Substitutions in a minibinder against a glycosyltransferase-like protein

The target was a bacterial glycosyltransferase 2-like domain-containing protein.

Target sequence: MMPKIDVIIPVFNRPELVKEAIQSVLDQTYPNVEIIVVNDGSTDNTSAVLDSFHKKIRVIHQKNKGVSAARNTGIANSNAPWIAFLDSDDIWLPEKLSLQMAFLEKHPQAEICQTEEIWMKAGKRLFPKKNTKNDPE

Starting binder sequence: MKKKNFIMRKGDKILYEEKGDYIFVYVKNGDKIKVYKIPKDGSFAVLISIEDGNLSVEEVQKKLNQ

Predicted structure:
């Protein structure tokens, strides 16, 4: 069974953007994912958007304390062996987690993988971009 | 501007801190706490410290921020 990943999404006052961010995680080809959304004291209809996902996500509400506090709240409520962070205004391509986890399986000493040429413990490059040229993609 | 998207092994406990152009992640795993400095611009994460695991992640954060 593939290791579980908890994806932590902090959000403050971004009802439409967070909807897109959440959907991009639900659409991942990697199967063993839980989504933890930390609502950092939103004052608009963000909570209503989060409620519309029902059991597909786990929502934690807190007073507004800033994005780092919100991320730490998500971490404290995670028991998965792996965690990932997705900002509420960003989206992931469907294969992102699958590719990152395939790389980490081949490099068991690695503890962190970024989307852009992450260098981990012992100076190794973790993850070359799909296109290895210098073009922006 | 650039998005910071990383996945990491949770270990026993993690503390996340943003300071200026950097993200600091304190990872407790067994008898060690590793501290990673991650530039927000997408440049390479760097392991900047390995601390005694008898401390908490918060104690290491306080120690390194003095």

All structures and binding changes described here were computed, and none was measured.

The first candidate carried Phe44Asp, and with it included the binder was predicted to outbind the starting design. The phenylalanine, in a binder loop, had only grazed target Gln114, whereas the aspartate formed a salt bridge with target Lys129. Trading an underused ring for a complementary charge presumably outweighed the loss of two contacts elsewhere, binder Asn5 with target Asp90 and binder Ile7 with target Met101. This became the template for further substitutions.

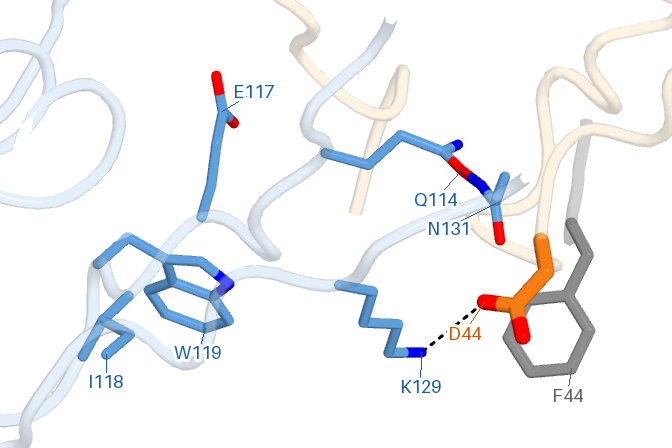
Phe44Asp, with the old side chain in gray, the new one in orange, and target residues including Gln114 and Lys129 in blue. Dashes in these pictures mark polar contacts in a single prediction; a bond that most other predictions lack is treated as absent in the text.

For Lys4Glu+Tyr16Phe, predicted binding deteriorated sharply, and the template stayed. In the binder's second strand, Phe16 kept the tyrosine's contacts with target Arg71, Asn72 and Phe85 and added Ser68 and Ile75. Binder loop residue Lys4 had lacked a steady partner, but glutamate there lay close to target Asp87, and binder Asp44 lost its salt bridge. Charge repulsion was a plausible cause, although the missing tyrosine hydroxyl could not be excluded.

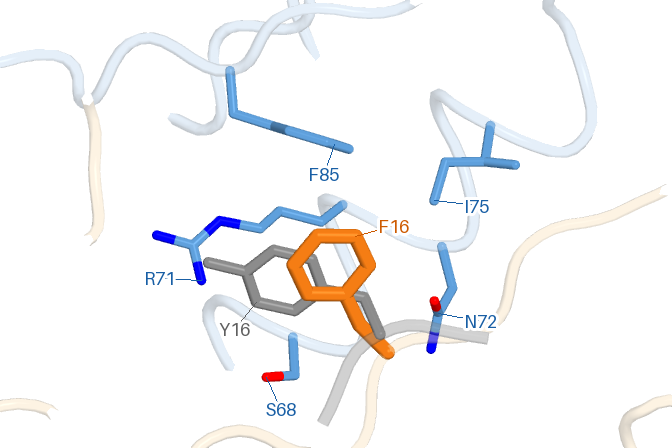
Tyr16Phe beside target Ser68, Arg71, Asn72, Ile75 and Phe85.

With Ile7Val+Met8Ile+Gly11Arg+Val57Pro, the modelled interface bound better, and all four were carried forward. In the binder's first strand, positions 7 and 8 kept their backbone hydrogen bonds to target Cys113 and Ile83, although the smaller valine gave up packing against target Ile5, Ala84 and Cys113. In the following loop, Arg11 made a salt bridge to target Glu111 where glycine had offered nothing. Binder position 57, in the helix, stayed off the interface. The new charge pair was the most obvious gain, but its contribution was not isolated.

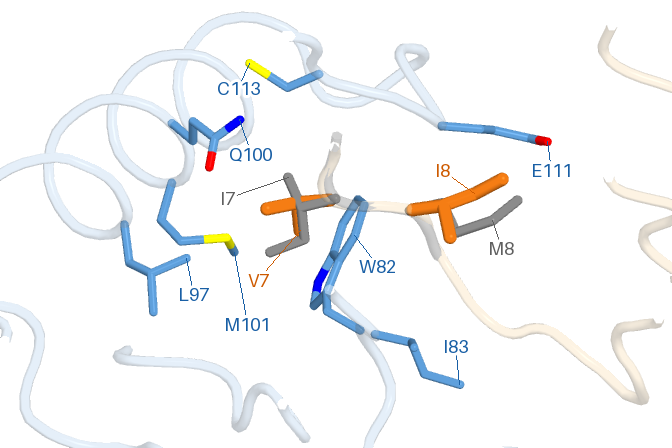
Ile7Val+Met8Ile among target residues including Trp82, Ile83, Gln100 and Cys113.

Carrying Lys10Phe, the binder was expected to underperform the template. The lysine, just past the first strand, had lain against target Ser78 and Ile83 and donated a hydrogen bond to the Ser78 backbone. Phenylalanine added contact with target Ile75 but could not supply that bond, and binder Arg11 lost its salt bridge. The extra hydrophobic surface apparently did not compensate, and lysine was kept.

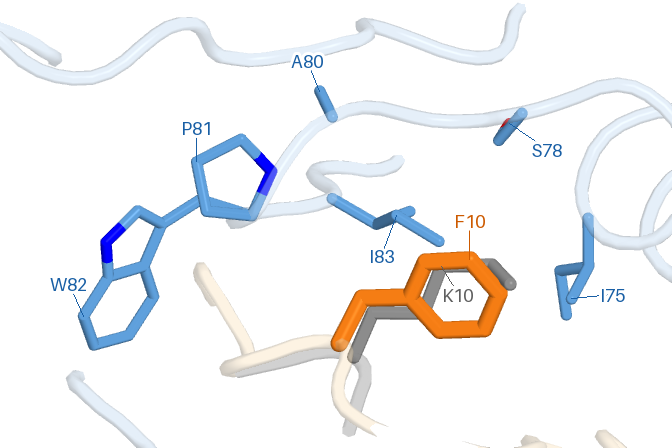
Lys10Phe near target Ile75, Ser78, Pro81 and Ile83.

For Lys3Asn, computed binding persisted essentially unchanged. Neither side chain held a steady target contact from this binder loop, which fitted the result. A hydrogen bond between binder Tyr36 and target Glu111 disappeared at no evident cost, and the template was left as it was.

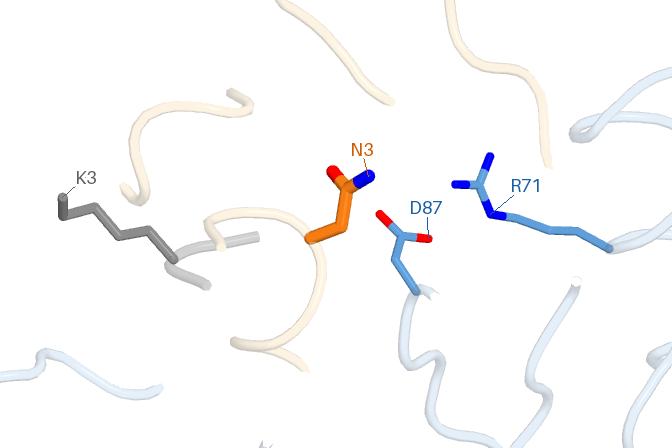
Lys3Asn near target Arg71 and Asp87, with the old binder superimposed on the new pose.

With Arg9Ser, the interface was predicted to bind far worse, so arginine remained. Both residues, in the binder's first strand, rested against target Trp82 and Glu111 and paired with the Glu111 backbone, so the contacts alone did not explain the drop. Possibly the long arginine covered more of the tryptophan, while its charge suited the neighboring glutamate.

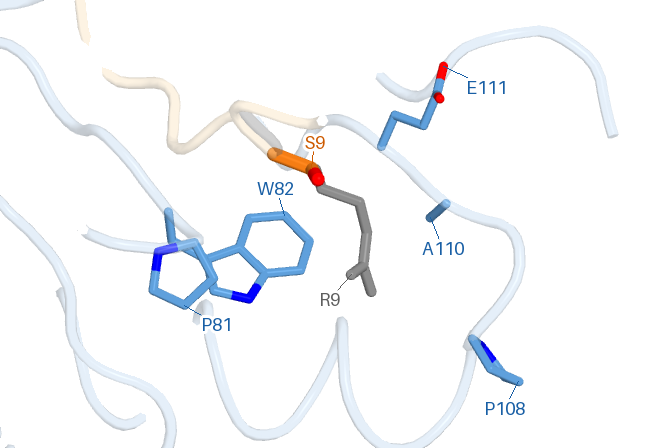
Arg9Ser beside target Pro81, Trp82 and Glu111.

A binder bearing Arg9His+Arg11Phe+Ile38Gln+Asp44Asn was predicted to fall far short of the template and was dropped. It could not be placed reliably on the target, leaving no new contacts to interpret. In the template, binder Arg9 and Arg11 had both engaged target Glu111, and Ile38 in the fourth strand had leaned on target Ile112. Binder Asp44 by then only brushed target Gln114 and Thr132. Losing both arginines may have mattered, but no single substitution could be blamed.

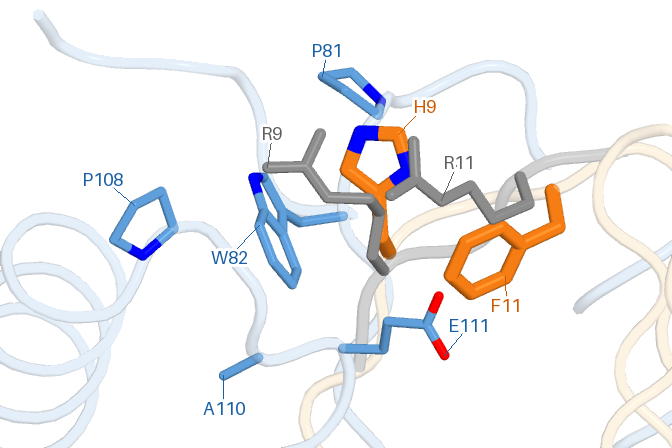
Arg9His+Arg11Phe with target residues including Trp82 and Glu111.

For Ala45Leu, predicted binding held about level, and the substitution was not adopted. The leucine preserved this binder loop's backbone hydrogen bond to target Gln114, added one to Thr132, and packed against Ile112 and Gln114. Binder Ile38 meanwhile lost its contact with target Ile112, suggesting that one hydrophobic side chain had largely taken over from another.

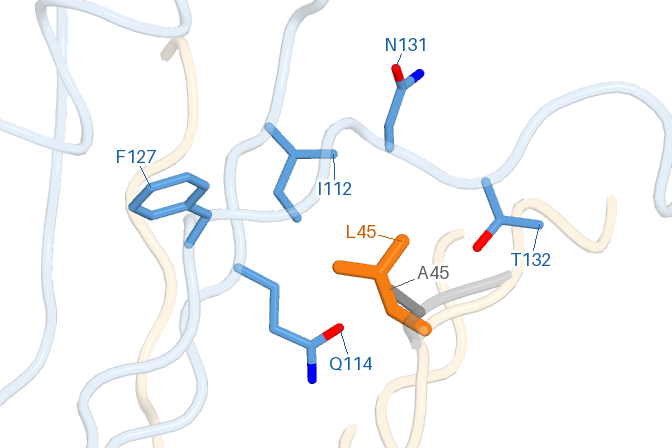
Ala45Leu beside target Ile112, Gln114 and Thr132.

The Arg9Gln candidate had an interface that bound worse in the model, and it was set aside. Glutamine reproduced the arginine's packing against target Trp82 and Glu111 and its backbone pairing, while binder Asn5 gained contact with target Lys96. Nothing in those contacts accounted for the decline, though a fairly long, neutral side chain falling short pointed toward a role for the positive charge.

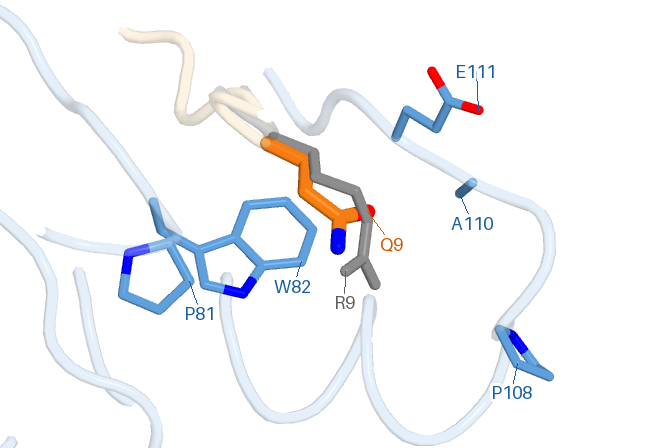
Arg9Gln near target Trp82, Pro108 and Glu111.

With Tyr16Asp included, the binder was expected to trail the template by a wide margin, and tyrosine was retained. No dependable bound arrangement emerged. The tyrosine had packed against target Arg71 and Phe85, and a short carboxylate probably could not replace that aromatic surface, even with an arginine nearby.

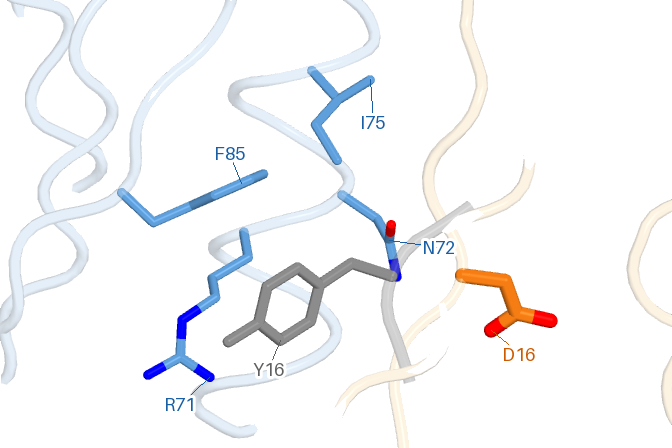
Tyr16Asp superimposed on the earlier design's pose, beside target Arg71, Asn72, Ile75 and Phe85.

For Val7Leu+Ile8Met+Arg11Asn+Ala45Leu, modelled binding deteriorated greatly, and none was kept. Binder Leu7 reached further, to target Ile5, Ala84, Met101 and Leu104, and binder Met8 added packing with target Ile83 and Phe85. Binder Leu45 again replaced Ile38 against target Ile112, while Asn11 only skimmed target Glu111 where arginine had made a salt bridge. The lost charge pair or crowding along the strand could have been responsible. Either way, broader hydrophobic contact did not guarantee a better design.

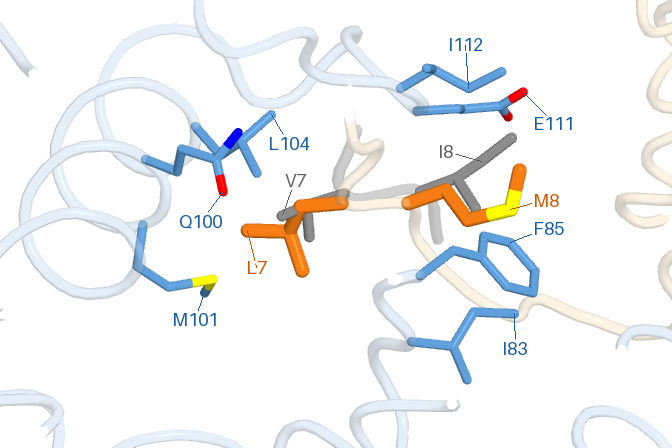
Val7Leu+Ile8Met among target residues including Ile83, Phe85, Met101 and Leu104.

With Lys10Phe+Ser43Glu, the computed interface bound worse, and the template stood. Binder Phe10 again reached target Ile75 at the expense of the hydrogen bond to Ser78, and binder Arg11 again lost its salt bridge. Loop residue Glu43 only grazed target Gln114 and Lys129, and the backbone hydrogen bonds from binder positions 43 and 45 to Gln114 were gone. The outcome resembled that of Lys10Phe alone, so the glutamate need not have contributed.

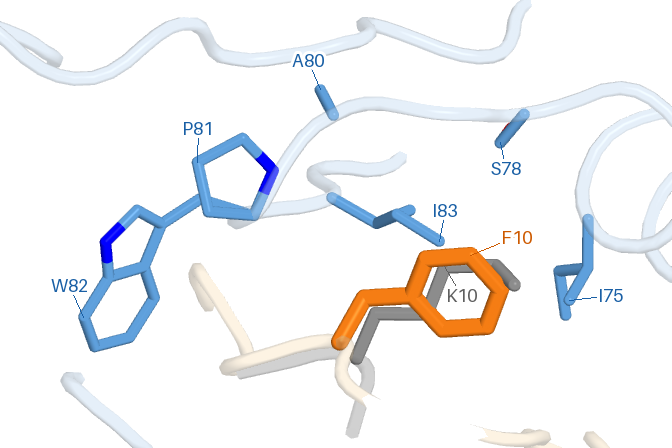
Lys10Phe beside target Ile75, Ser78 and Ile83.

Given Lys40Phe+Ser43Glu, the binder was predicted to outbind the template, and both substitutions went forward. Loop position 40 had no steady target contact before or after, and Glu43 this time preserved the backbone hydrogen bond to target Gln114. Binder Lys4 gained packing against target Phe85, while binder Lys34 and Tyr36 lost their polar links to target Glu111. These shifts did not clearly explain the gain or assign it to either substitution.

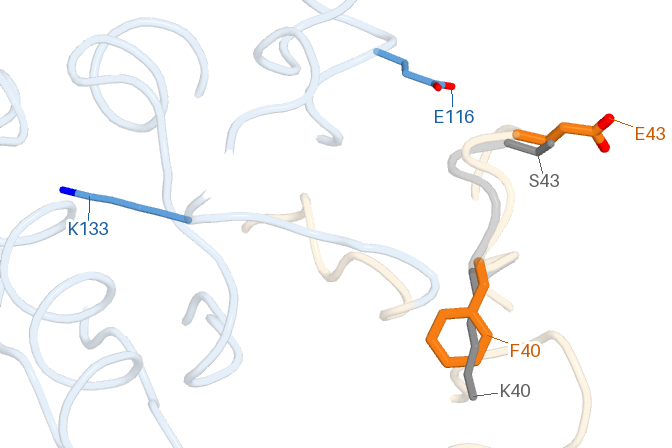
Lys40Phe+Ser43Glu with target Glu116 and Lys133.

For Lys10Phe on this new template, predicted binding deteriorated, and lysine again stayed. The ring kept the contacts with target Ser78 and Ile83 and the backbone pairing with Pro81. Binder Arg11 did not lose its salt bridge here, leaving the hydrogen bond to the target Ser78 backbone as the lost contact common to every Lys10Phe candidate, and the likeliest explanation.

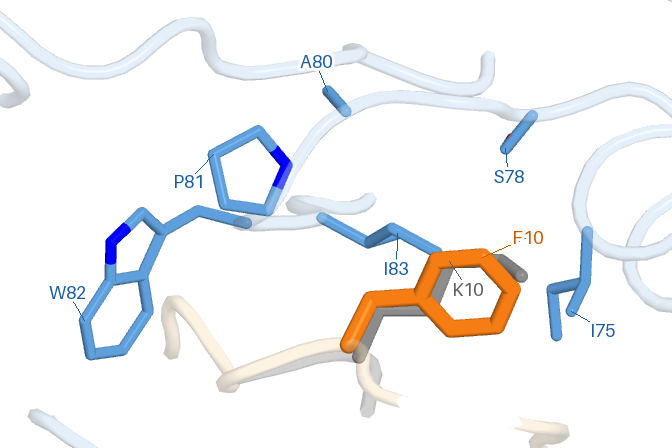
Lys10Phe with target Ser78, Pro81 and Ile83.

With Arg9Tyr, the interface bound far worse in the prediction, and the template was unchanged. Tyrosine kept the arginine's contacts and added target Pro81, and binder Lys34 and Tyr36 regained their links to target Glu111, so the contacts offered no reason for the drop. Small, amide and aromatic replacements had all fallen short, consistent with a preference for a long, positive side chain beside that glutamate.

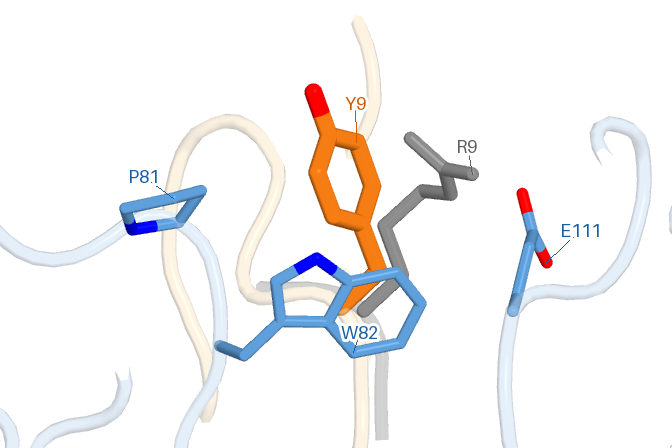
Arg9Tyr beside target Pro81, Trp82 and Glu111, with the old binder superimposed on the new pose.

With Val25Leu in place, the binder was expected to outbind the template, and it became the new one. Neither residue, in the third strand, made steady contact with the target. Elsewhere, binder Lys10 gained packing against target Ile75, binder Leu47 met target Asn134, and binder Asp44 recovered its salt bridge with target Lys129. The effect was presumably indirect, with the larger side chain adjusting how the binder's sheet presented those residues.

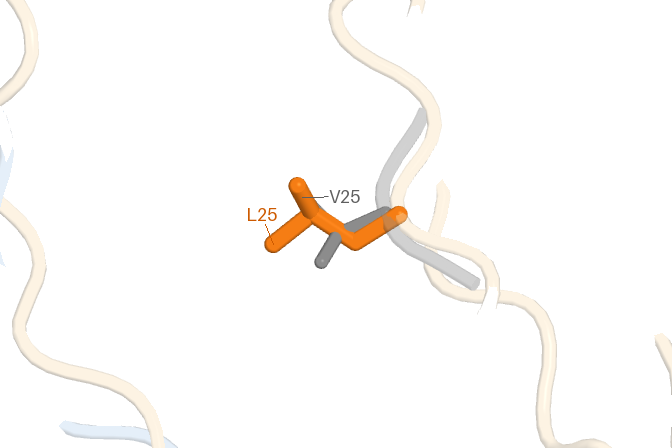
Val25Leu, with no target residue close enough to be drawn.

The best design overall therefore carried Ile7Val+Met8Ile+Gly11Arg+Val25Leu+Lys40Phe+Ser43Glu+Phe44Asp+Val57Pro. It was predicted to bind far better than the starting design, with a confidently modelled interface.

Final binder sequence: MKKKNFVIRKRDKILYEEKGDYIFLYVKNGDKIKVYKIPFDGEDAVLISIEDGNLSPEEVQKKLNQ

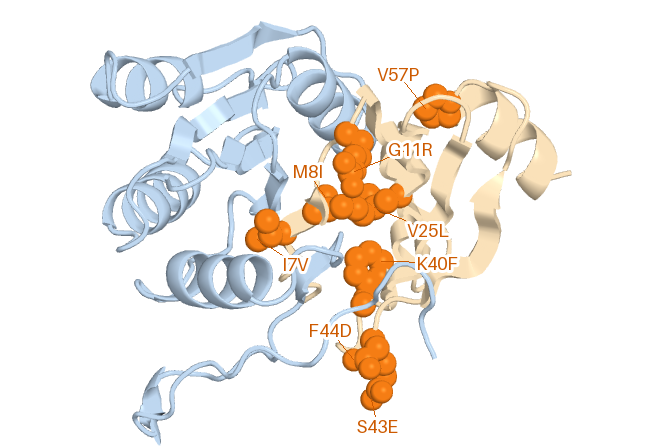
The whole final complex, with the target in pale blue, the binder in pale orange, and side chains that differ from the start as orange spheres.

The predictions favored a binder whose first strand and flanking residues paired, backbone to backbone, with target Pro81 and Ile83 on one side and Glu111, Cys113 and Thr115 on the other. Hydrophobic side chains filled out that pairing: binder Phe6 against target Phe85, Val7 against target Trp82, and Ile8 against target Ile83 and Ile112. A basic stretch followed, with binder Arg9 over target Trp82 and Glu111, Lys10 bonding to the target Ser78 backbone, and Arg11 pairing with target Glu111. The models also favored tyrosine at binder position 16 against target Arg71 and Phe85, aspartate at 44 near target Lys129, and leucine at 25 away from the interface.

They disfavored neutral replacements for binder Arg9, phenylalanine at 10 and aspartate at 16. An acid at binder position 4, longer side chains at 7 and 8, and removal of Arg11 were also suspect, though seen only in combinations. Added hydrophobic contact was generally a poor guide to predicted binding, especially when it came at the cost of a well-placed charge or hydrogen bond.